# A minibinder against UreE, one side chain at a time

The starting design was an 85-residue minibinder, modelled with its first two helices lying against a helix and neighbouring strand of the urease accessory protein UreE from Bacillus.

Target sequence: MIVEQIVTNIENMEKAEIEKRHIEKVYLESADLVKRIQRVKTDHNNEIGIRLKDPRDLVAGDILYMDDKNMIVIDVLSDDLLVIKPRSLKEMGTIAHQLGNRHLPAQFEENEMLVQYDYLVEELLQDLQIPYVREERKVKQAFRHIGHSHD

Starting binder: GFDDDEEALNYVYTLPSLEQFLAGFKHYRKEIGTDELPKEDVKYLRRALLSGAKDSPKIMKKLKKATLLKDFIEVLEMLIAKAAQ

The two are predicted to dock like this:
């Protein structure tokens, strides 16, 4: 099977429409969400070629395939995160500047900044006395690199 | 105003750091639901953006007038556009 377009995201579906279908999952690392062209296997050992025509990332809950009885849905594996909890605009600005200069992407949710665990970032947060916790969490979207491409 | 130039010059703004700032400030604006800022935050933002704005009279004029979060977001967008050239 080749998937060239995402059907919808499971967040956009009514609960009744979800419940009437068997759910087959593709588990991806968050870093693989940026790969518009990849071969993956489902939890039923079915092989799927993803080849998206549109220039977008995959996101958690994206539906690769759907019919009357079945759907195939992306589920993202957990990341080891630093969950940064700035107490002020100045704290948020200071750490955002430092992360940006180190080319470390962050995600912003409510009053939190999410970054993948990095011991130098943890040391920086401790030095700046900016509150944070380290925890495993499933992110909805990939961490995108800022300002330059990968090798 | 800008008598705090030496404190503001500790920040070196690159395109990645400007983009991360913009993302953070847009998110903060959405979370607080207002553009109103305490005096200390206005002072911080002026000092933080001053080093990037000094070389552009247009951007400097915008920064001098800025008091609301939306104003500082506009300055950041101008700095990003300049940096992306």
């Amino acid at each position: 099977m080749i998937v060239e377009q995402i059907v919808t995201n499971i967040e956009n579906m009514e609960k009744a429409e979800i419940e009437k279908r068997h759910i087959e999952k593709v588990y991806l690392e968050s870093a693989d969400l940026v790969k518009r062209i990849q071969r993956v296997k489902t939890d039923h050992n079915n092989e799927i070629g993803i080849r998206l025509k549109d220039p977008r990332d995959l996101v958690a809950g994206d539906i690769l395939y759907m019919d009357d009885k079945n759907m195939i849905v992306i589920d993202v594996l957990s990341d080891d995160l630093l969950v940064i909890k700035p107490r002020s605009l100045k704290e948020m600005g200071t750490i955002a500047h430092q992360l940006g200069n180190r080319h470390l992407p962050a995600q912003f949710e409510e009053n939190e900044m999410l970054v993948q665990y990095d011991y130098l970032v943890e040391e920086l947060l401790q030095d700046l006395q900016i509150p944070y916790v380290r925890e495993e969490r499933k992110v909805k979207q990939a961490f995108r690199h800022i300002g330059h491409s990968h090798d | 105003g800008f008598d705090d130039d030496e404190e503001a010059l500790n920040y070196v703004y690159t395109l990645p750091s400007l983009e991360q700032f913009l993302a953070g400030f847009k998110h903060y604006r959405k979370e607080i639901g207002t553009d109103e800022l305490p005096k200390e935050d206005v002072k911080y933002l002026r000092r933080a953006l001053l080093s990037g704005a000094k070389d552009s009279p247009k951007i400097m004029k915008k920064l001098k007038k800025a008091t609301l979060l939306k104003d500082f977001i506009e300055v950041l967008e101008m700095l990003i556009a300049k940096a992306a050239q």

Binder helix 1 ran along the site, with Q20 near target A96 and I146, F21 on target G93 and H97, and H27 on target F108. Binder F25 and Y28 gathered around target L89 together with D41 and L45 from helix 2, while binder Y44 lay against target K90. Every structure and outcome here came from computation, and no affinity was measured. Each variant was compared with the baseline, the best design up to that point.

## The edge near target I146

The first swap, E19D in binder helix 1, left predicted affinity essentially unchanged. Glutamate had rested against target I146, whereas the shorter aspartate hydrogen-bonded to target H148. The charge was preserved and one contact seems to have stood in for another, so the starting design remained the baseline.

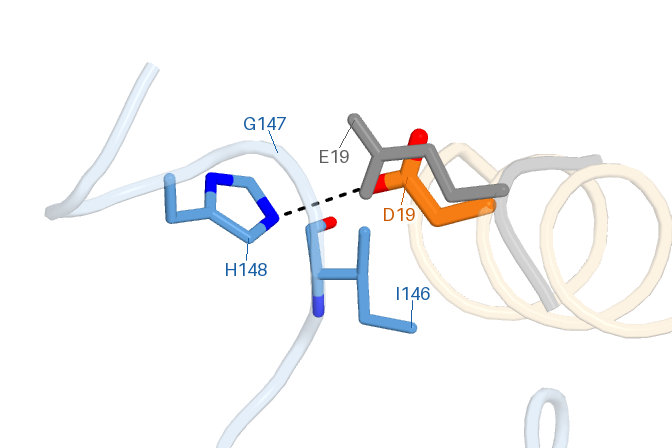
Binder E19D beside target I146, G147 and H148, with the old side chain gray, the new one orange and target residues blue. Here and below, any dashes link polar atoms that lie close in one sampled model; a bond that most other predictions lack is treated as absent in the text.

## Beside target L89 and K90

With Y44E in binder helix 2, predicted affinity fell sharply. Tyrosine had lain along target K90, and the variant could not be placed reliably on the target. An acid beside a lysine looks attractive, but lysine also has a long hydrocarbon stem, and covering it with a ring may have mattered more.

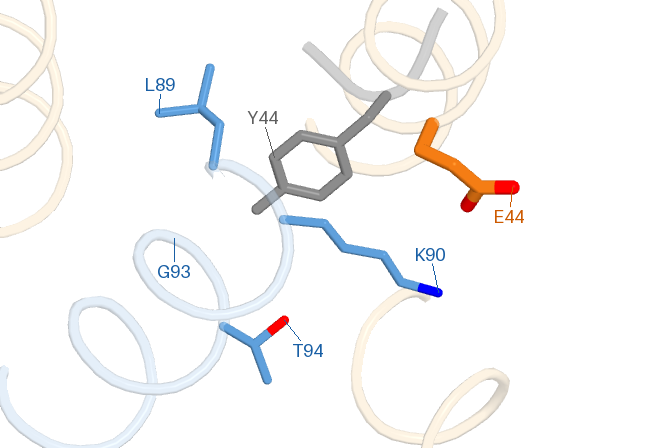
Binder Y44E with target L89, K90, G93 and T94.

Y28M, in binder helix 1, was expected to give a weaker binder. Both side chains touched target L89, so the contacts alone did not explain the loss. Possibly the broad, rigid ring covered that leucine better than a flexible chain could.

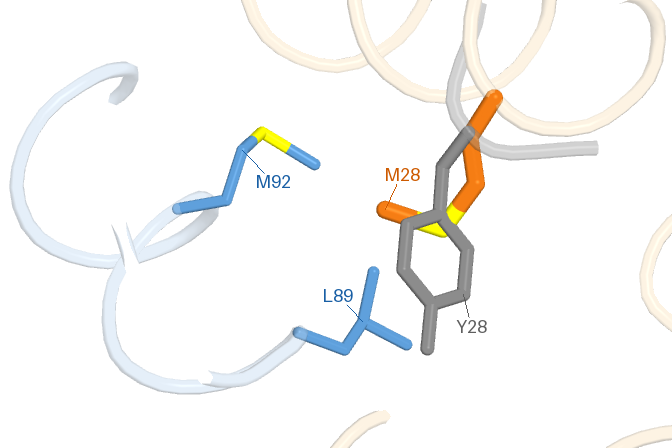
Binder Y28M near target L89 and M92.

## The patch between target A96 and F108

Q20M, also in binder helix 1, had a large positive predicted effect. Glutamine had touched target A96 and I146 and hydrogen-bonded to the backbone of target L104. Methionine gave up that bond, kept the other contacts and reached target G100, A106 and F108. This lining is nonpolar, and probably suited a thioether better than an amide, which is costly to take out of water. The variant became the baseline.

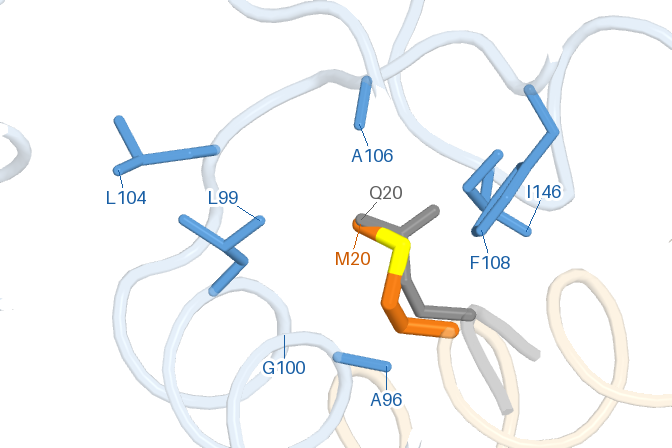
Binder Q20M among target A96, G100, L104, A106, F108 and I146.

## Around target L89

The D41M variant, altered in binder helix 2, was predicted to bind far more weakly. Aspartate had sat against target L89, and methionine touched both that residue and target K90. Meanwhile binder L45 left target L89, and binder Y11 lost a hydrogen bond to target T94. The longer side chain may have disturbed how its neighbours were seated.

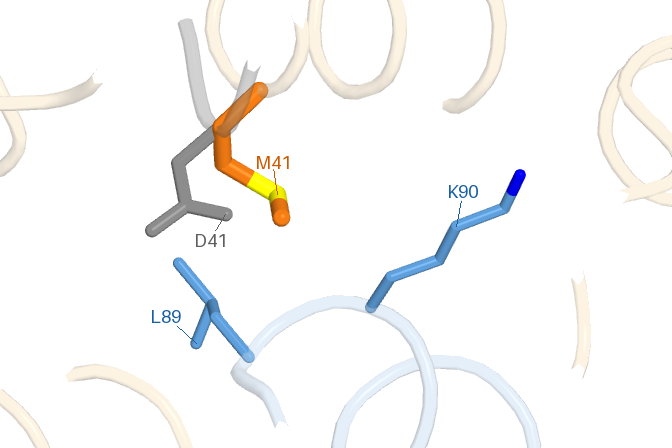
Binder D41M beside target L89 and K90.

Predicted affinity dropped steeply with F25N in binder helix 1. Phenylalanine had covered target L89, M92 and G93, and with asparagine no dependable arrangement of the complex emerged. A small amide was presumably a poor cover for this nonpolar stretch of helix.

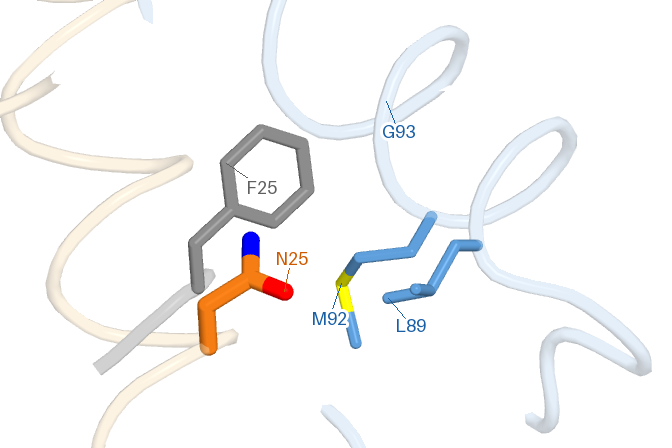
Binder F25N with target L89, M92 and G93.

For L45R in binder helix 2, the predicted effect was strongly negative. Leucine had met target L89, while the arginine variant had no trustworthy docking position. A long, charged side chain was probably hard to accommodate among the residues clustered there.

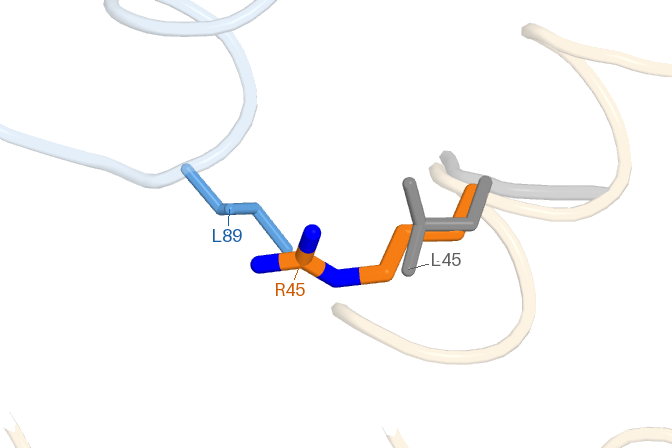
Binder L45R near target L89, with the variant overlaid on the baseline's pose.

## From target H103 to T94

P16N, at the start of binder helix 1, lowered predicted affinity. Proline had leaned on target H103, and asparagine kept that contact and added a hydrogen bond to it, although binder S17 no longer nestled against target N101. Proline restricts the backbone, and that restraint may have been worth more than the new bond.

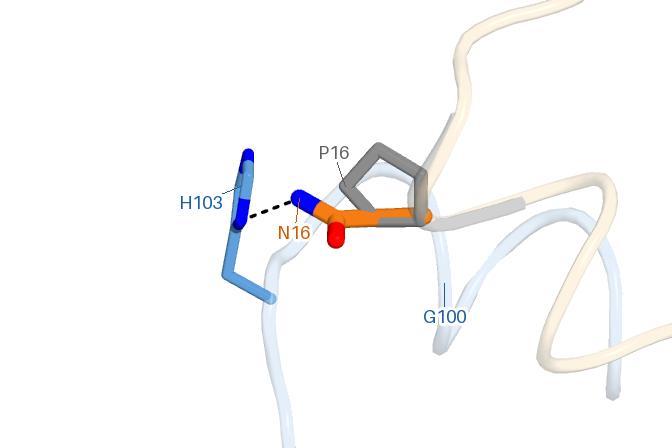
Binder P16N beside target G100 and H103.

P16Y at the same position was expected to make a much weaker binder. Tyrosine reached target H145 as well as H103, but the preceding binder loop let go: V12 and T14 lost hydrogen bonds to target N101, and binder Y13 came off target H97. Both replacements were consistent with proline helping to position this end of the helix.

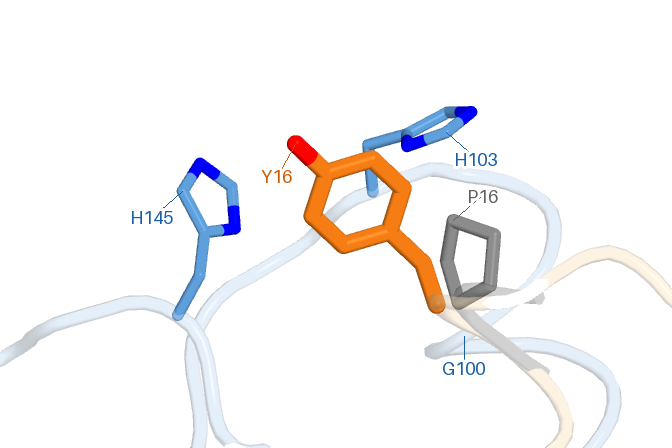
Binder P16Y with target G100, H103 and H145.

Within that binder loop, Y11R had a negative predicted effect. Arginine preserved tyrosine's hydrogen bond to target T94 and its contact with target H97, and a salt bridge appeared between binder D5 and target K90. Nothing in these contacts accounted for the decline.

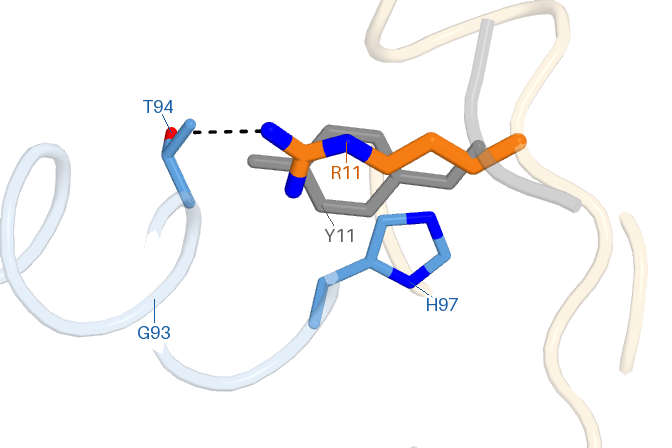
Binder Y11R near target G93, T94 and H97.

## Helix 1 along target F108 and the E110 loop

The M20E variant was predicted to bind much more weakly. Binder M20 had filled the patch around target A96, A106, F108 and I146, and with glutamate the binder's placement became uncertain. The side chains are similar in length, so the likely cost was burying a charge among nonpolar groups.

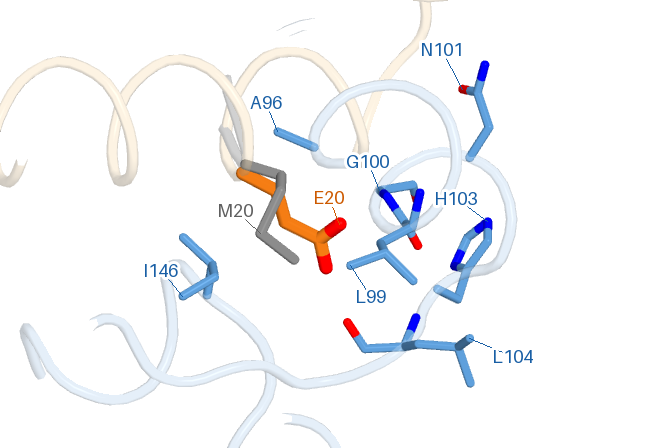
Binder M20E overlaid on the baseline's pose, with target A96, L99, G100, L104 and I146.

Further along binder helix 1, H27L brought a large fall in predicted affinity. Histidine had touched target F108 and E109 and hydrogen-bonded to the backbone of target E110. Leucine stayed on F108 but moved toward target N111 and E112, without the bond. A flat, polar ring may suit this boundary between aromatic and polar surface better than a branched hydrocarbon.

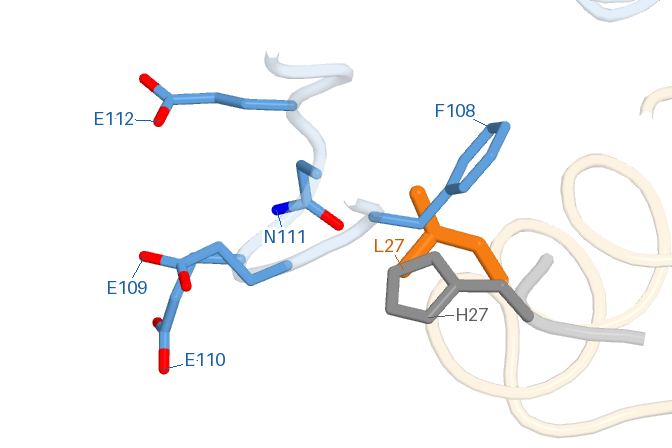
Binder H27L beside target F108, E109, E110, N111 and E112.

Removing the side chain with H27G also had a strongly negative predicted effect. Glycine only grazed target E110, and farther away binder V12 and S17 lost hydrogen bonds to target N101. Besides giving up the contact with target F108, glycine may have loosened the helix.

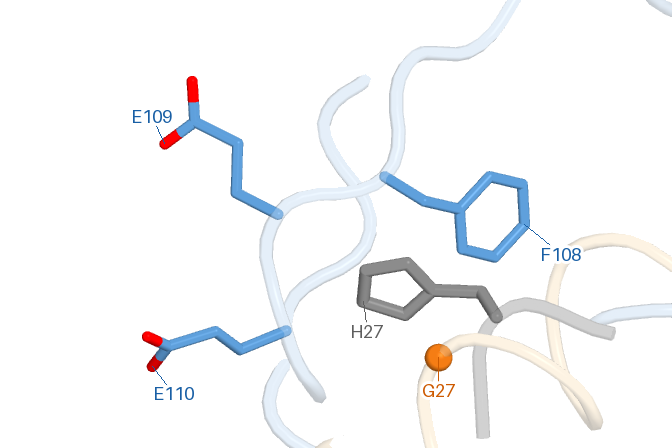
Binder H27G with target F108, E109 and E110.

One turn on, the binder swap E31L was about neutral for predicted binding. Glutamate had touched target E110, and leucine touched both that residue and target N111. This position seemed fairly indifferent to losing its charge, and the baseline still carried Q20M alone.

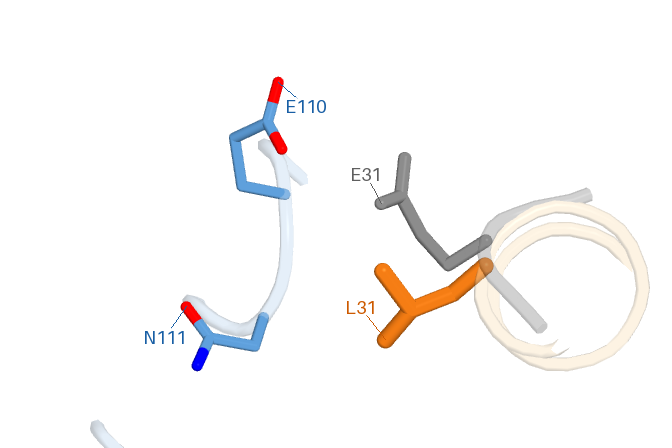
Binder E31L near target E110 and N111.

## The target-facing side of helix 2

Y44I was expected to yield a far weaker binder. Binder Y44 had rested on target K90, and the isoleucine variant found no convincing position on the target. Since glutamate had fared similarly, neither opposite charge nor hydrophobicity alone appeared to replace tyrosine's reach, ring and hydroxyl.

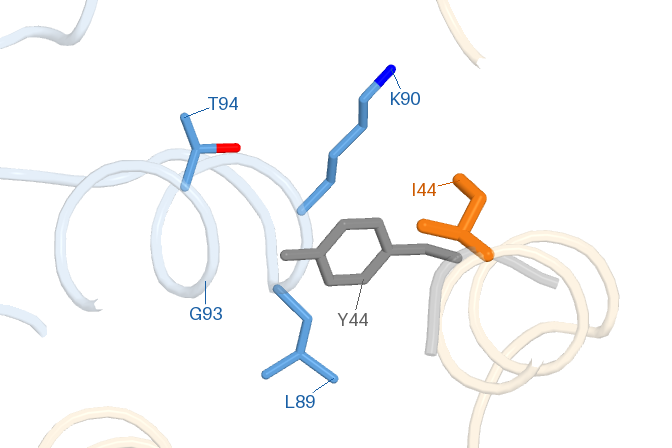
Binder Y44I with target L89, K90, G93 and T94.

Next door in the binder, L45A raised predicted affinity. Alanine hardly reached target L89, which leucine had contacted directly, but binder L37 now met that residue, binder Y28 reached target S88, and binder A23 met target F108. Given the result with arginine, a small side chain may have left room for neighbours to settle. The gain came despite binder V12, Y13 and T14 losing contacts with target H97 and N101. L45A joined Q20M in the baseline.

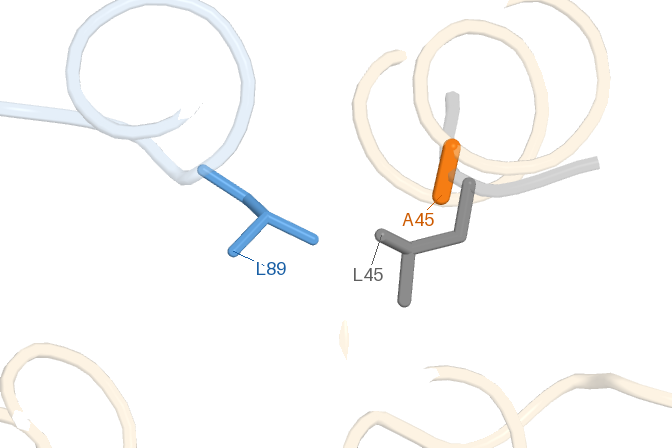
Binder L45A beside target L89.

## Helix 1 between target H97 and G147

With M20S, the design was predicted to bind more weakly. Binder M20 had spanned target A96, L99, G100, A106, F108 and I146, whereas serine touched I146 and hydrogen-bonded to the backbone of A96. As with glutamine, a backbone hydrogen bond apparently did not make up for leaving the nonpolar patch underfilled.

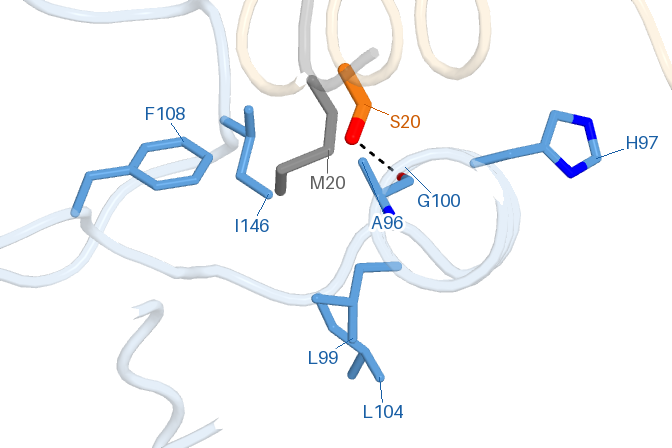
Binder M20S among target A96, L99, G100, F108 and I146.

E19D, tried on this newer baseline, again made no appreciable difference to predicted affinity. Binder E19 had touched target G147, and aspartate touched target I146 as well. Either acid seemed acceptable at this edge, and the swap was not kept.

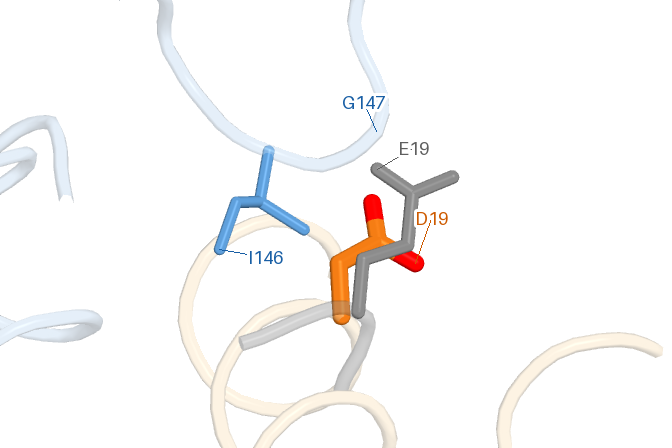
Binder E19D near target I146 and G147.

The F21M variant was predicted to bind more tightly. Binder F21 had lain on target G93 and H97, and methionine kept H97 while trading G93 for target A96. The binder loop also re-engaged, with V12 and T14 hydrogen-bonding to target N101 and binder Y13 back on target H97. A slimmer, flexible side chain may have let the loop close in. This swap was carried forward.

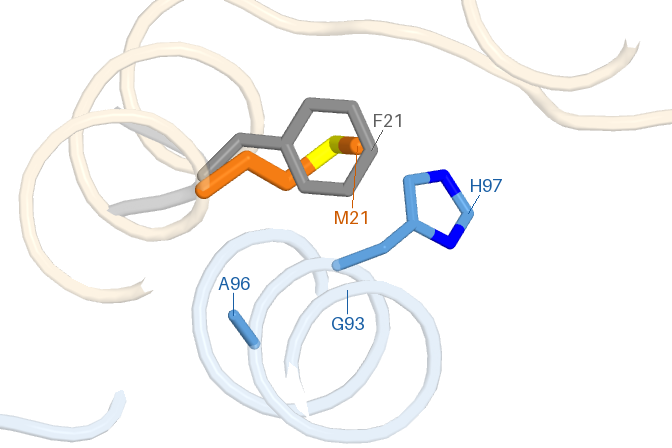
Binder F21M with target G93, A96 and H97.

## The interface as a whole

The best design combined Q20M+F21M+L45A. It was expected to be a much stronger binder than the start, and its interface was modelled with confidence.

Final binder: GFDDDEEALNYVYTLPSLEMMLAGFKHYRKEIGTDELPKEDVKYARRALLSGAKDSPKIMKKLKKATLLKDFIEVLEMLIAKAAQ

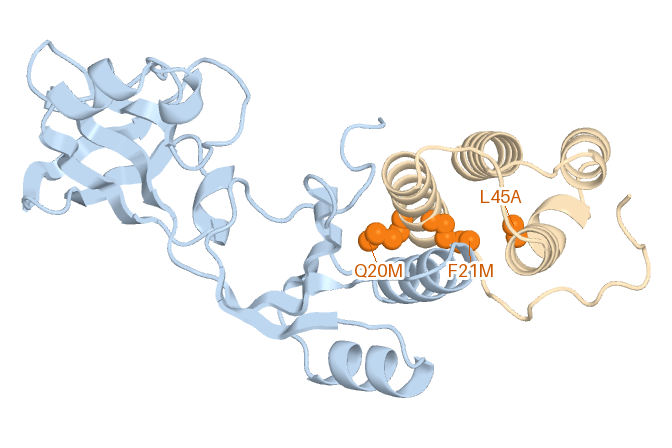
The final complex, with the target pale blue, the binder pale orange and side chains that differ from the start shown as orange spheres.

At the centre of the site, the predictions favored a long, nonpolar side chain at binder position 20, where methionine filled the patch around target A96, A106 and F108 better than glutamine, serine or glutamate. They also preferred methionine to phenylalanine at binder position 21, against target H97.

Around target L89 and K90, they favored the binder's aromatic F25, Y28 and Y44, a small residue at position 45, and the short, polar D41. In the final model, binder D41 hydrogen-bonded to the backbone of target L89 and K90, and binder Y44 to that of target T94, which may help explain why nonpolar replacements fared poorly.

Binder P16, Y11 and H27 were each preferred to the alternatives tried. H27 ended up on target F108 without its earlier hydrogen bond, so its ring may have mattered as much as that bond. Binder positions 19 and 31 tolerated the swaps tested.

The predictions argued against charge at binder positions 20 and 45, against removing the rings at 25, 27, 28 and 44, and against replacing P16. They favored nonpolar side chains where the target offered a matching surface and enough room, and an added contact or hydrogen bond was by itself a poor guide to predicted affinity.